Shaping a nanobody to an antibiotic biosynthesis monooxygenase

This site on antibiotic biosynthesis monooxygenase poses a problem of mixed chemistry. Its helices and strands present aromatic and aliphatic side chains alongside charged ones, so a binder must cover nonpolar surface without burying polar groups that have no partner. All structures and outcomes described here are model predictions, and none has been tested by experiment.

Target sequence: MFIVHVDFDVAPQDRPHALAVLRMEVEDVRALPGCRSFAPYPDPANPSRISIVHEWETTEAFAAYAASEAFARSGEELRPLMTAPPSSRRFDATLIEDRA

Starting nanobody sequence: QVQLQESGGGLVQPGGSLRLSCAASGSIIDPSMVGWYRQAPGKQREPVAISIGEDYITYAEPVKGRFTISRDNAQNKVYLQMNSLKPEDTAVYYCWLGSFAIFSNSWGQGTQVTVSS

Predicted starting complex, target first:
């Protein structure tokens, strides 16, 4: 399983707009083959910070997201709002337990 | 604005080899993700080889052991070495760059690879 954490900053007054951009794409991204989850979050302790946690069955599925129109649309809207380049941490992980 | 230009395609006999090149122009090749995709007539575009950074490389199952992706960061080029080519490898091959540093992706215009007797 491939897990990705993306973190970036925007000006605090821009964060509602940036989250709205991401929210508009959530349904399309979650419908992509091999997407297990895609979840943007505001950081409650840092008014500039947005985090995206997403999980993919394979690296090919993640690469397909990066090649998608949803990624391109998000990038066109988000990049001008970013105050610095985003960070991206990527993990090759094995699900040990999933309990409700 | 990153532009990608493929070269090195052509007609080759089964068992032959080709080396595809992709030259990036414009800003920079982001070390995030580079890859090669292909599209055969009447089929959807499919991944062939994906490099995430320099160390995490995956290949589509039909090409494992025959194809090798590599990059030359000094020249902003990405390569696909294709050995032991089969008629099933006949397709238009596209270079692809996915960058999280600038939240963009780019595609080349494609280069035709034809494997036939």
């Amino acid at each position: 399983m491939f897990i990705v954490h993306v973190d970036f900053d925007v000006a605090p007054q821009d964060r509602p707009h940036a989250l709205a951009v991401l929210r508009m794409e959530v349904e399309d991204v979650r419908a992509l083959p091999g997407c297990r989850s895609f979840a943007p979050y505001p950081d409650p302790a840092n008014p500039s910070r947005i985090s995206i946690v997403h999980e993919w069955e394979t690296t090919e599925a993640f690469a397909a997201y990066a090649a998608s129109e949803a990624f391109a649309r998000s990038g066109e809207e988000l990049r001008p709002l970013m105050t610095a380049p985003p960070s991206s941490r990527r993990f090759d992980a094995t699900l040990i337990e999933d309990r409700a | 604005q990153v532009q990608l230009q493929e070269s090195g395609g052509g007609l080759v006999q089964p068992g032959g080899s080709l080396r595809l090149s992709c030259a990036a122009s414009g800003s920079i090749i982001d070390p995030s993700m580079v890859g090669w995709y292909r599209q055969a007539p009447g089929k959807q575009r499919e991944p062939v080889a994906i490099s995430i950074g320099e160390d995490y490389i995956t290949y589509a199952e039909p090409v494992k052991g025959r194809f090798t992706i590599s990059r030359d960061n000094a020249q902003n080029k990405v390569y696909l070495q294709m050995n032991s080519l089969k008629p099933e490898d006949t397709a238009v091959y596209y270079c692809w760059l996915g960058s999280f540093a600038i939240f963009s992706n780019s595609w080349g215009q494609g280069t035709q690879v034809t494997v036939s007797s």

Residues are numbered sequentially along each chain, not by an antibody scheme. Every substitution is in the nanobody, and each variant is compared with the parent sequence, the best design up to that point.

What happens when CDR2 receives Tyr56Phe and Thr58Leu?

Prediction: Binding is greatly reduced, and the model cannot place the nanobody reliably. In the parent sequence, both residues touch target Thr59, and Tyr56 hydrogen-bonds to target Asp92. Phenylalanine lacks the hydroxyl for that bond, which may matter, but the two substitutions cannot be judged separately.

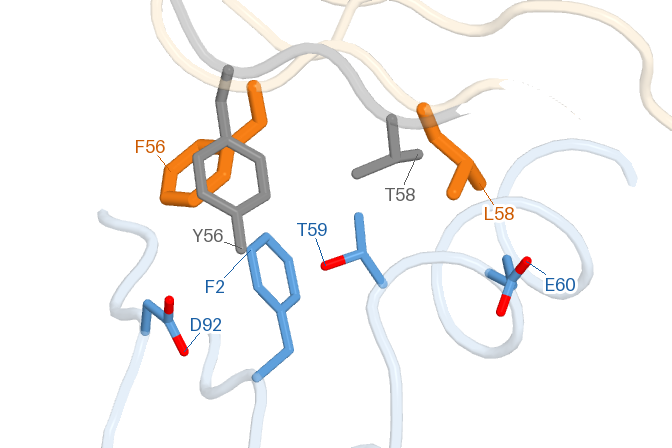
Tyr56Phe and Thr58Leu near target Thr59 and Asp92, with old side chains gray, new ones orange and target residues blue. Here and below, any dashes link polar atoms that lie close in one sampled model; the text counts only contacts that most of the models share.

How does Tyr59Phe in CDR2 fare with Ser99Gly and Ala101Ile in CDR3?

Prediction: The variant ranks lower, with an uncertain binding position. The original residues only graze the target: Tyr59 at its Glu60, Ser99 at its Phe71, and Ala101 at its Pro85 and Pro86. Such light contacts do not explain the loss, although glycine could loosen the loop.

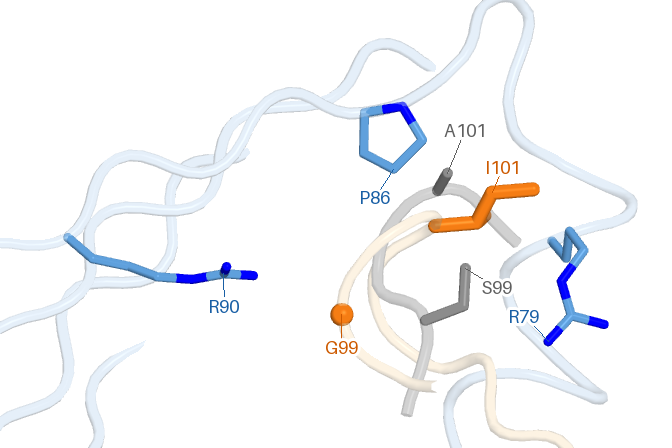
Ala101Ile and Ser99Gly with target Arg79, Pro86 and Arg90.

What comes of Met33Leu in CDR1, Tyr56Asp in CDR2 and Phe100Val in CDR3?

Prediction: Binding is essentially unchanged, so the parent sequence stays. Leu33 keeps contact with target Phe62 and trades target Ala66 for Ala63. Asp56 hydrogen-bonds to target Thr59 in place of Asp92. Phe100 reaches target Val6, Phe62, Tyr65 and Phe71, whereas the smaller valine retains only Phe62. New contacts from neighbouring CDR3 residues to target Pro86 and Phe8 may compensate.

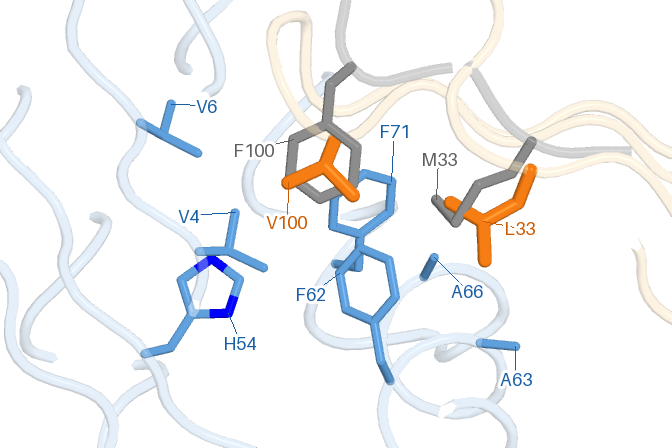
Phe100Val and Met33Leu with target Val6, Phe62, Ala63, Ala66 and Phe71.

What is the effect of Ile50Leu and Ile52Leu in CDR2?

Prediction: The variant ranks about level and is not adopted. Leu50 adds target Glu60 to the existing Ala63 contact, while Leu52 keeps target Thr59 but lets go of Phe2, Phe62 and Arg90. Both side chains keep their size and nonpolar character, which may be why the shift is tolerated.

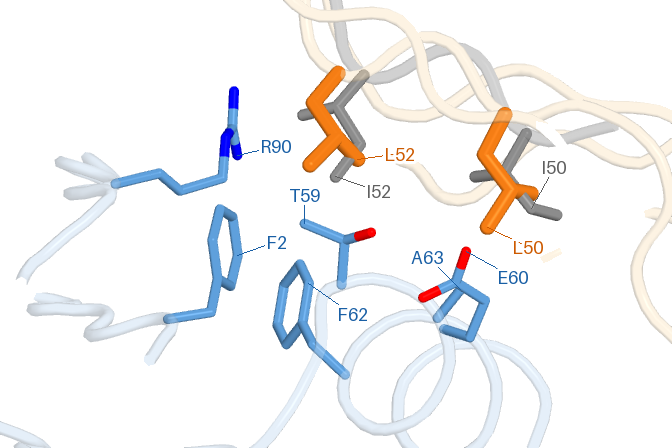
Ile52Leu and Ile50Leu with target Phe2, Thr59, Glu60, Phe62, Ala63 and Arg90.

How does CDR3 respond to Phe100Arg, Ala101Val and Asn105Leu?

Prediction: There is a large predicted loss, and no dependable complex emerges. Arginine brings a charge to the largely nonpolar patch that Phe100 occupies. Leucine cannot reproduce the hydrogen bonds from Asn105 to the backbone of target Ala66 and Ser68. Either could be costly, and the part played by Val101 is unknown.

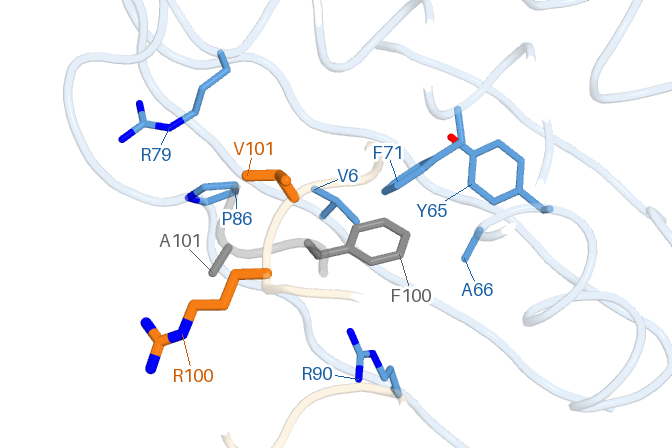
Phe100Arg and Ala101Val laid onto the earlier design's pose, with target Val6, Tyr65, Phe71 and Pro86.

What follows from Tyr56Trp in CDR2 and Phe103Ser in CDR3?

Prediction: Binding is much weaker, and the nanobody's placement is unresolved. Phe103 sits in a hydrophobic pocket lined by target Val6, Phe71, Gly75, Leu78, Met82 and Pro86. A small, polar serine would leave that space mostly empty. This is a plausible cause, though Trp56 also removes the hydroxyl that could bond to target Asp92.

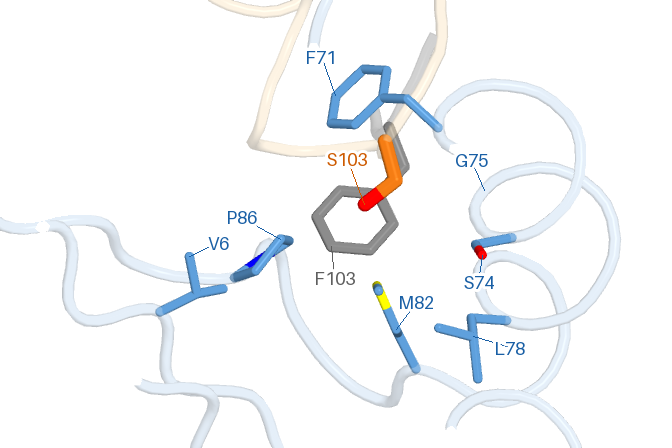
Phe103Ser with target Val6, Phe71, Gly75, Leu78, Met82 and Pro86.

Where does Ile50Leu land when paired with Ala101Phe?

Prediction: It ranks lower than the parent sequence. Leu50 again touches target Glu60 and Ala63, and Phe101 rests more fully than alanine on target Pro85 and Pro86. However, nanobody Trp96 loses target Ala63, and nanobody Asn105 no longer lies snugly against target Ala66. Since Leu50 is tolerated in another combination, the bulky ring at 101 is the likelier cause.

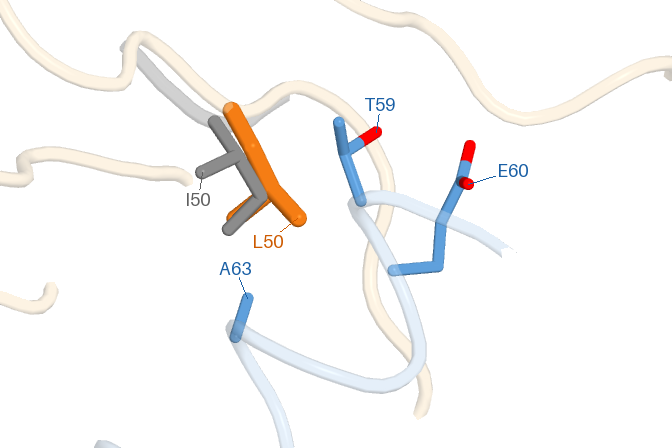
Ile50Leu with target Thr59, Glu60 and Ala63.

What do Tyr56Asp, Ala101Pro and Ser104Leu do together?

Prediction: Binding is improved, and this variant becomes the parent sequence. Where Ala101 only brushes the surface, Pro101 settles against target Val6, Pro86, Ser87 and Ser88, and its ring may also stiffen CDR3. Leu104 reaches target Arg79, whereas serine just skims target Phe71. Asp56 keeps target Thr59 but gives up Asp92, and nanobody Phe100 gains target Val4 and His54. A better-seated CDR3 is a reasonable explanation, but no single substitution can take the credit.

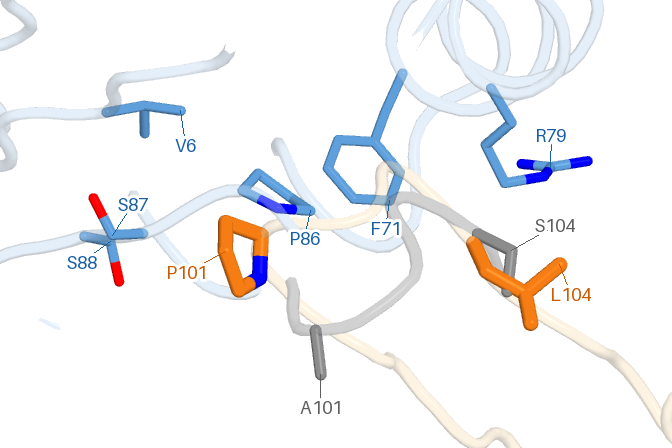
Ala101Pro and Ser104Leu with target Val6, Arg79, Pro86, Ser87 and Ser88, the old binder laid onto the new pose.

What results from Thr58Asp, Phe100Val and Ile102Trp?

Prediction: Affinity decreases sharply, with no trustworthy docking. Thr58 now lies against target Glu60, so aspartate there could bring like charges together. Tryptophan may be too large where Ile102 meets target Pro86. Valine at 100 is tolerated in the earlier background, though here it replaces a ring with a wider reach.

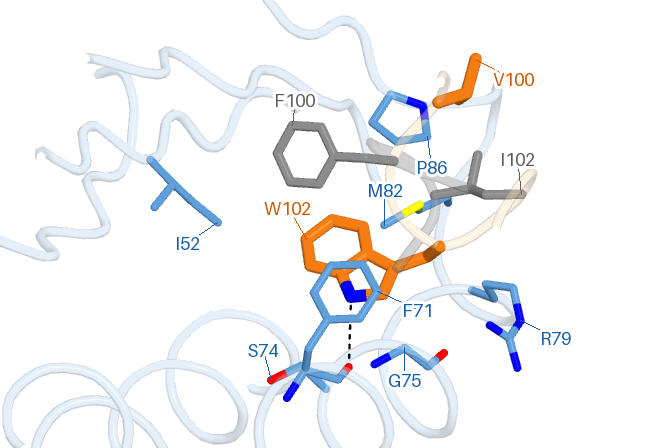
Ile102Trp and Phe100Val with target Phe71, Arg79, Met82 and Pro86.

How do Thr58Leu and Phe100Ile compare with the parent sequence?

Prediction: The pair ranks higher, and both substitutions are carried forward. Leu58 spans target Thr59 and Glu60, where threonine touches only Glu60. Ile100 gives up the ring's reach to target Val4, Val6, His54 and Ser88, but keeps Phe62 and Phe71 and adds Ala66. The backbone of nanobody Ile102 gains a hydrogen bond to target Arg79, suggesting that the loop resettles around the smaller side chain. Leu58 also belongs to the low-ranking Tyr56Phe variant, so its effect has to be read in context.

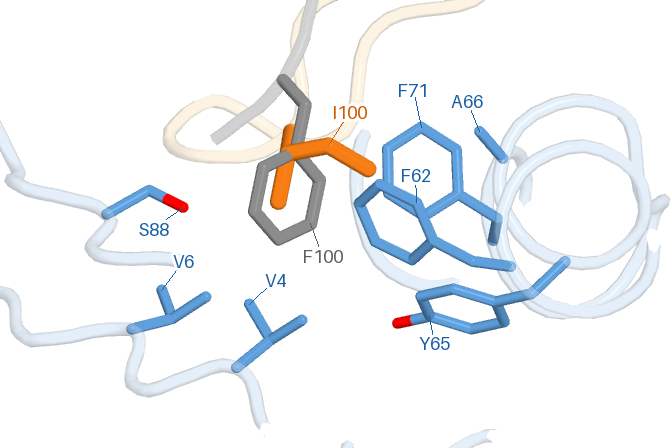
Phe100Ile with target Val4, Val6, Phe62, Ala66, Phe71 and Ser88.

What happens with Met33Tyr in CDR1 and Ile50Pro in CDR2?

Prediction: Binding is reduced. Flexible Met33 covers target Phe62, Ala63 and Ala66, while tyrosine leaves that helix and only grazes target Arg90. Pro50, like isoleucine, scarcely meets target Ala63, but it could distort the nanobody's strand. A salt bridge that the parent sequence now makes between nanobody Asp56 and target Arg90 also disappears.

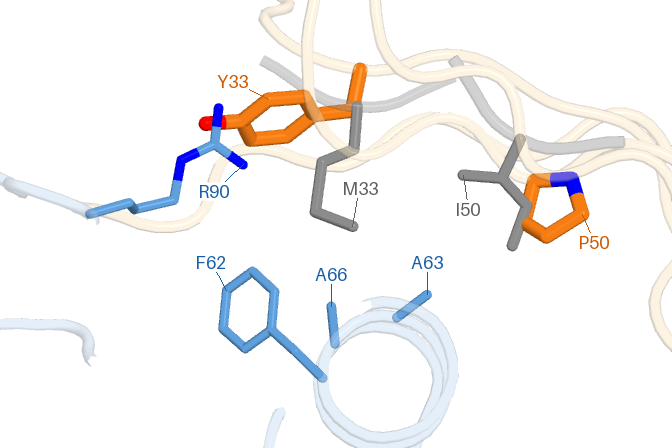
Met33Tyr and Ile50Pro with target Phe62, Ala63, Ala66 and Arg90.

What is the outcome of Pro101Tyr, Phe103Asp and Leu104Ile?

Prediction: The variant ranks far lower, and its binding position is unclear. Phe103 is by now enclosed by target Phe8, Ile52, Phe71, Ser74, Gly75, Leu78 and Met82, a poor setting for a carboxylate. Tyrosine also replaces the compact proline against target Pro86, Ser87 and Ser88. Both look more disruptive than the exchange at 104, which has little target contact.

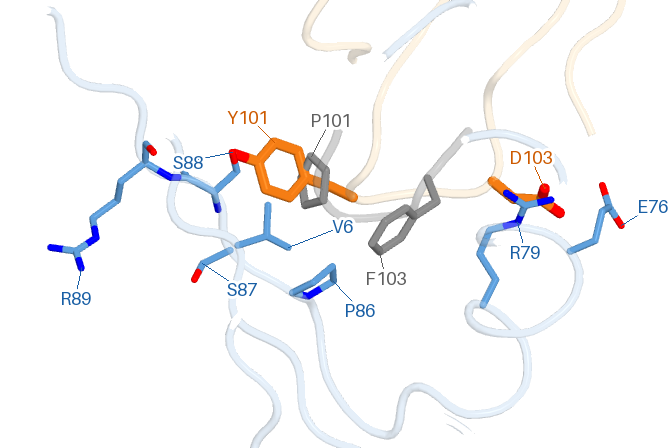
Phe103Asp and Pro101Tyr laid onto the earlier design's pose, with target Val6, Arg79, Pro86, Ser87 and Ser88.

How does the design respond to Leu104Val and Asn105Val?

Prediction: A large predicted loss follows, without a reliable placement. Leu104 only skims target Phe71 and Arg79, but Asn105 hydrogen-bonds to the backbone of target Ala66 and Ser68. Valine has no polar side-chain group to offer, which points to position 105, although adjacent branched residues might also reshape the loop.

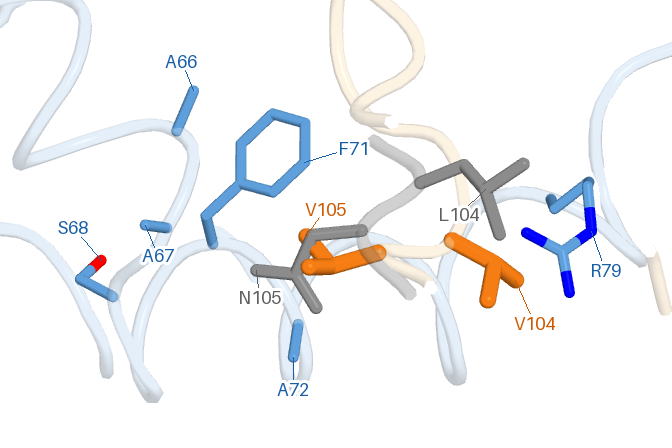
Asn105Val and Leu104Val with target Ala66, Ser68, Phe71 and Arg79.

What comes of Ile52Phe, Asp56Asn and Leu104Val?

Prediction: Binding is weaker. Nanobody Phe52 adds target Thr59 and Ala63 to the Phe62 contact, and Val104 meets target Arg79 more closely than leucine does. Neutral Asn56, however, loses the salt bridge to target Arg90 and finds no lasting partner, and nanobody Met33 loses target Ala63. The missing charge pair may contribute, as may crowding by the new ring.

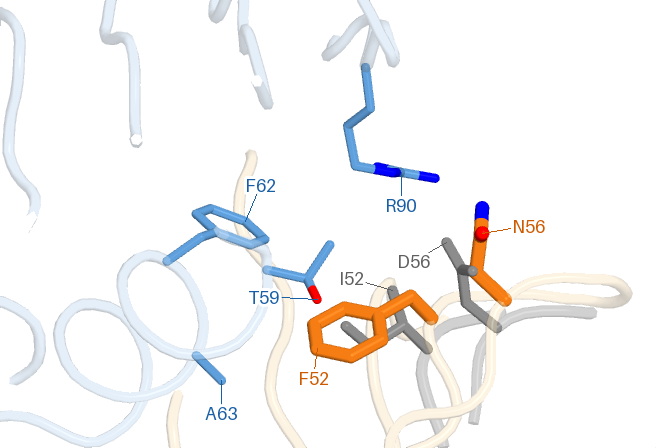
Ile52Phe and Asp56Asn with target Thr59, Phe62, Ala63 and Arg90.

What do Ile102Glu, Phe103Val and Asn105Phe do to the interface?

Prediction: Affinity decreases steeply, and the model settles on no clear complex. Glutamate replaces an isoleucine lying against target Arg79 and Pro86, valine probably underfills the pocket of Phe103, and phenylalanine cannot make the side-chain hydrogen bonds of Asn105. Any of these could account for the result.

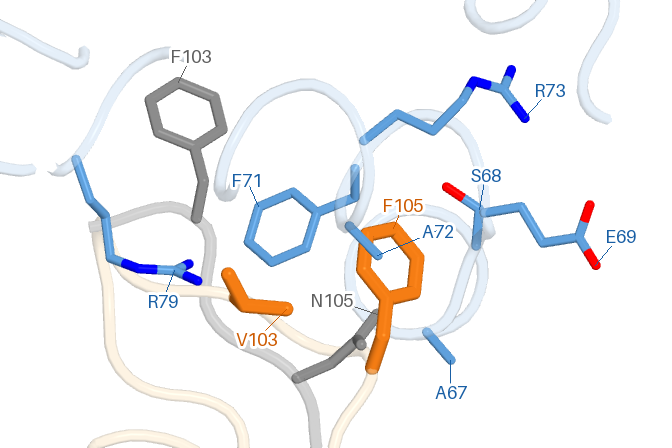
Phe103Val and Asn105Phe laid onto the earlier design's pose, with target Ala67, Ser68, Phe71 and Arg79.

What is the effect of Gly98Ala and Ser99Asp in CDR3?

Prediction: There is a predicted gain, and both substitutions enter the parent sequence. Ala98 lightly touches target Ala66 and Phe71, where glycine has no lasting contact, and Asp99 grazes target Phe71 just as serine does. Nanobody Asn105 even loses its bond to target Ser68. The contacts do not explain the gain; replacing glycine may help hold the loop in its bound shape.

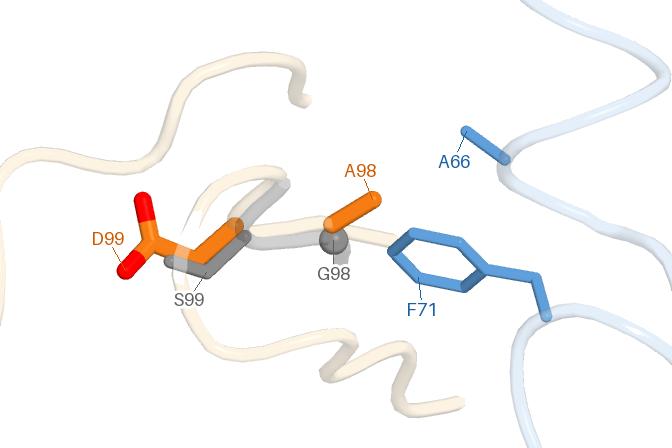
Ser99Asp and Gly98Ala with target Ala66 and Phe71.

How do Met33Leu, Pro101Ala and Asn105Gln fare together?

Prediction: Binding is about unchanged, and the parent sequence is kept. Leu33 covers the same target residues as methionine. The longer Gln105 extends hydrogen bonding from the backbone of target Ala66 to that of Ala67 and Ser68. Against this, Ala101 keeps target Pro86 but loses Ser87 and Ser88, and nanobody Asp56 loses its salt bridge. These shifts might offset one another.

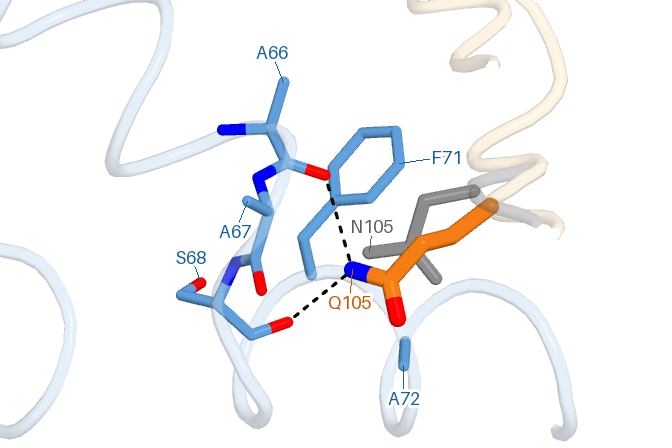
Asn105Gln with target Ala66, Ala67, Ser68, Phe71 and Ala72.

What if Met33Leu and Asn105Gln are made with Pro101 left in place?

Prediction: Again the variant ranks about level and is not adopted. Leu33 still covers target Phe62, Ala63 and Ala66, while Gln105 makes the same backbone bonds and also touches target Ala72. Its added contacts bring no evident benefit even with proline present, so proline and alanine at 101 appear similar in this background.

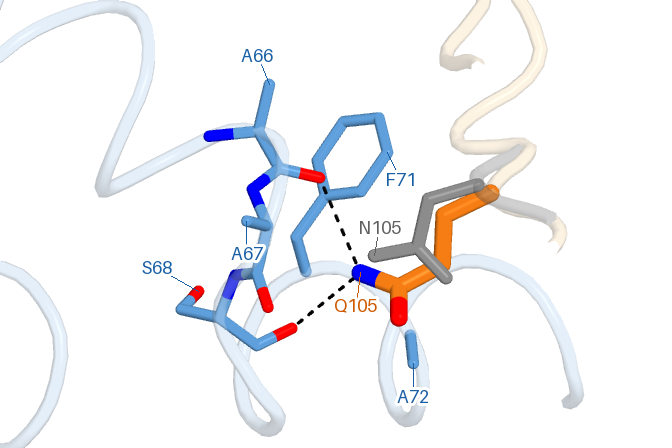
Asn105Gln beside target Ala66, Ala67, Ser68, Phe71 and Ala72.

What follows from Gly53Ala in CDR2 and Phe103Trp in CDR3?

Prediction: Binding is much weaker, so neither substitution is kept. Trp103 retains the pocket contacts of phenylalanine, adds target Val6 and hydrogen-bonds to target Tyr65. Ala53 loses glycine's faint contact with target Arg90, nanobody Asp56 loses its salt bridge, and nanobody Pro101 loses target Ser87. The contacts alone do not explain so large a drop. The larger ring may strain the fit, or alanine may disturb the CDR2 turn.

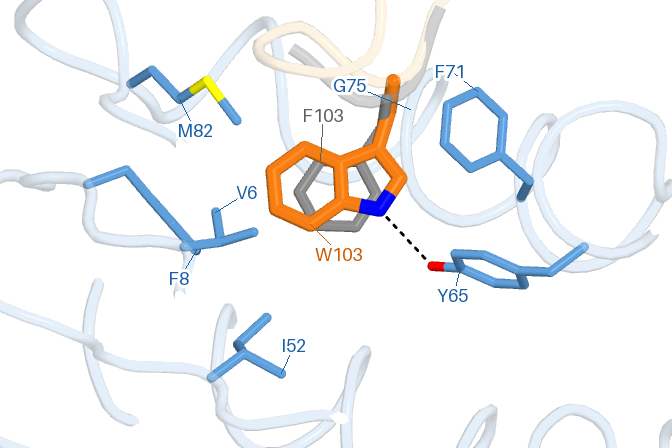
Phe103Trp with target Val6, Phe8, Ile52, Tyr65, Phe71 and Met82.

The best design overall carries Tyr56Asp, Thr58Leu, Gly98Ala, Ser99Asp, Phe100Ile, Ala101Pro and Ser104Leu. It ranks far higher than the starting nanobody, and its interface is predicted with confidence.

Final nanobody sequence: QVQLQESGGGLVQPGGSLRLSCAASGSIIDPSMVGWYRQAPGKQREPVAISIGEDDILYAEPVKGRFTISRDNAQNKVYLQMNSLKPEDTAVYYCWLADIPIFLNSWGQGTQVTVSS

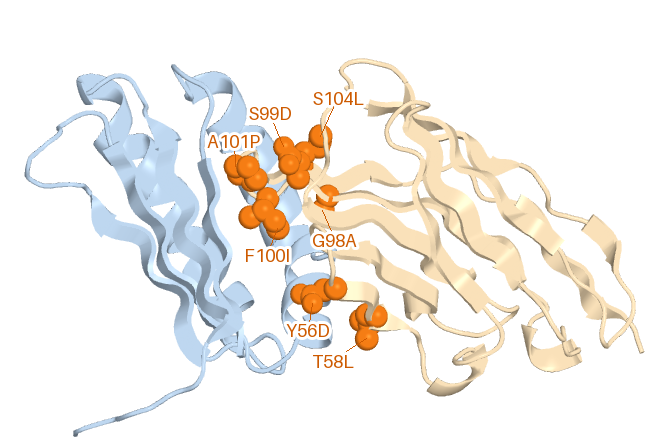
The whole final complex, with the target pale blue, the binder pale orange and side chains that differ from the start as orange spheres.

What does this target want from a binder?

The predictions favor an interface led by CDR3, with Phe103 in the hydrophobic pocket around target Phe71, Leu78 and Met82. Beside it, they favor isoleucine at 100 against target Phe62 and Phe71, compact proline or alanine at 101 against target Pro86, and isoleucine at 102 alongside target Arg79. Position 105 suits an amide, asparagine or glutamine, that can bond to the backbone at target Ala66. Nanobody Trp96 and a methionine or leucine at 33 cover the helix bearing that residue. In CDR2, Leu58 lies across target Thr59 and Glu60, and Asp56 pairs with target Arg90, although that bridge is not always needed to hold rank.

Since the substitutions come in groups, the cautions are inferences. The predictions disfavor replacing Phe103, putting a charge at 100, placing a large ring at 33 or 101, and making 105 nonpolar. They favor a loop that fits as a whole over one that simply touches more of the target.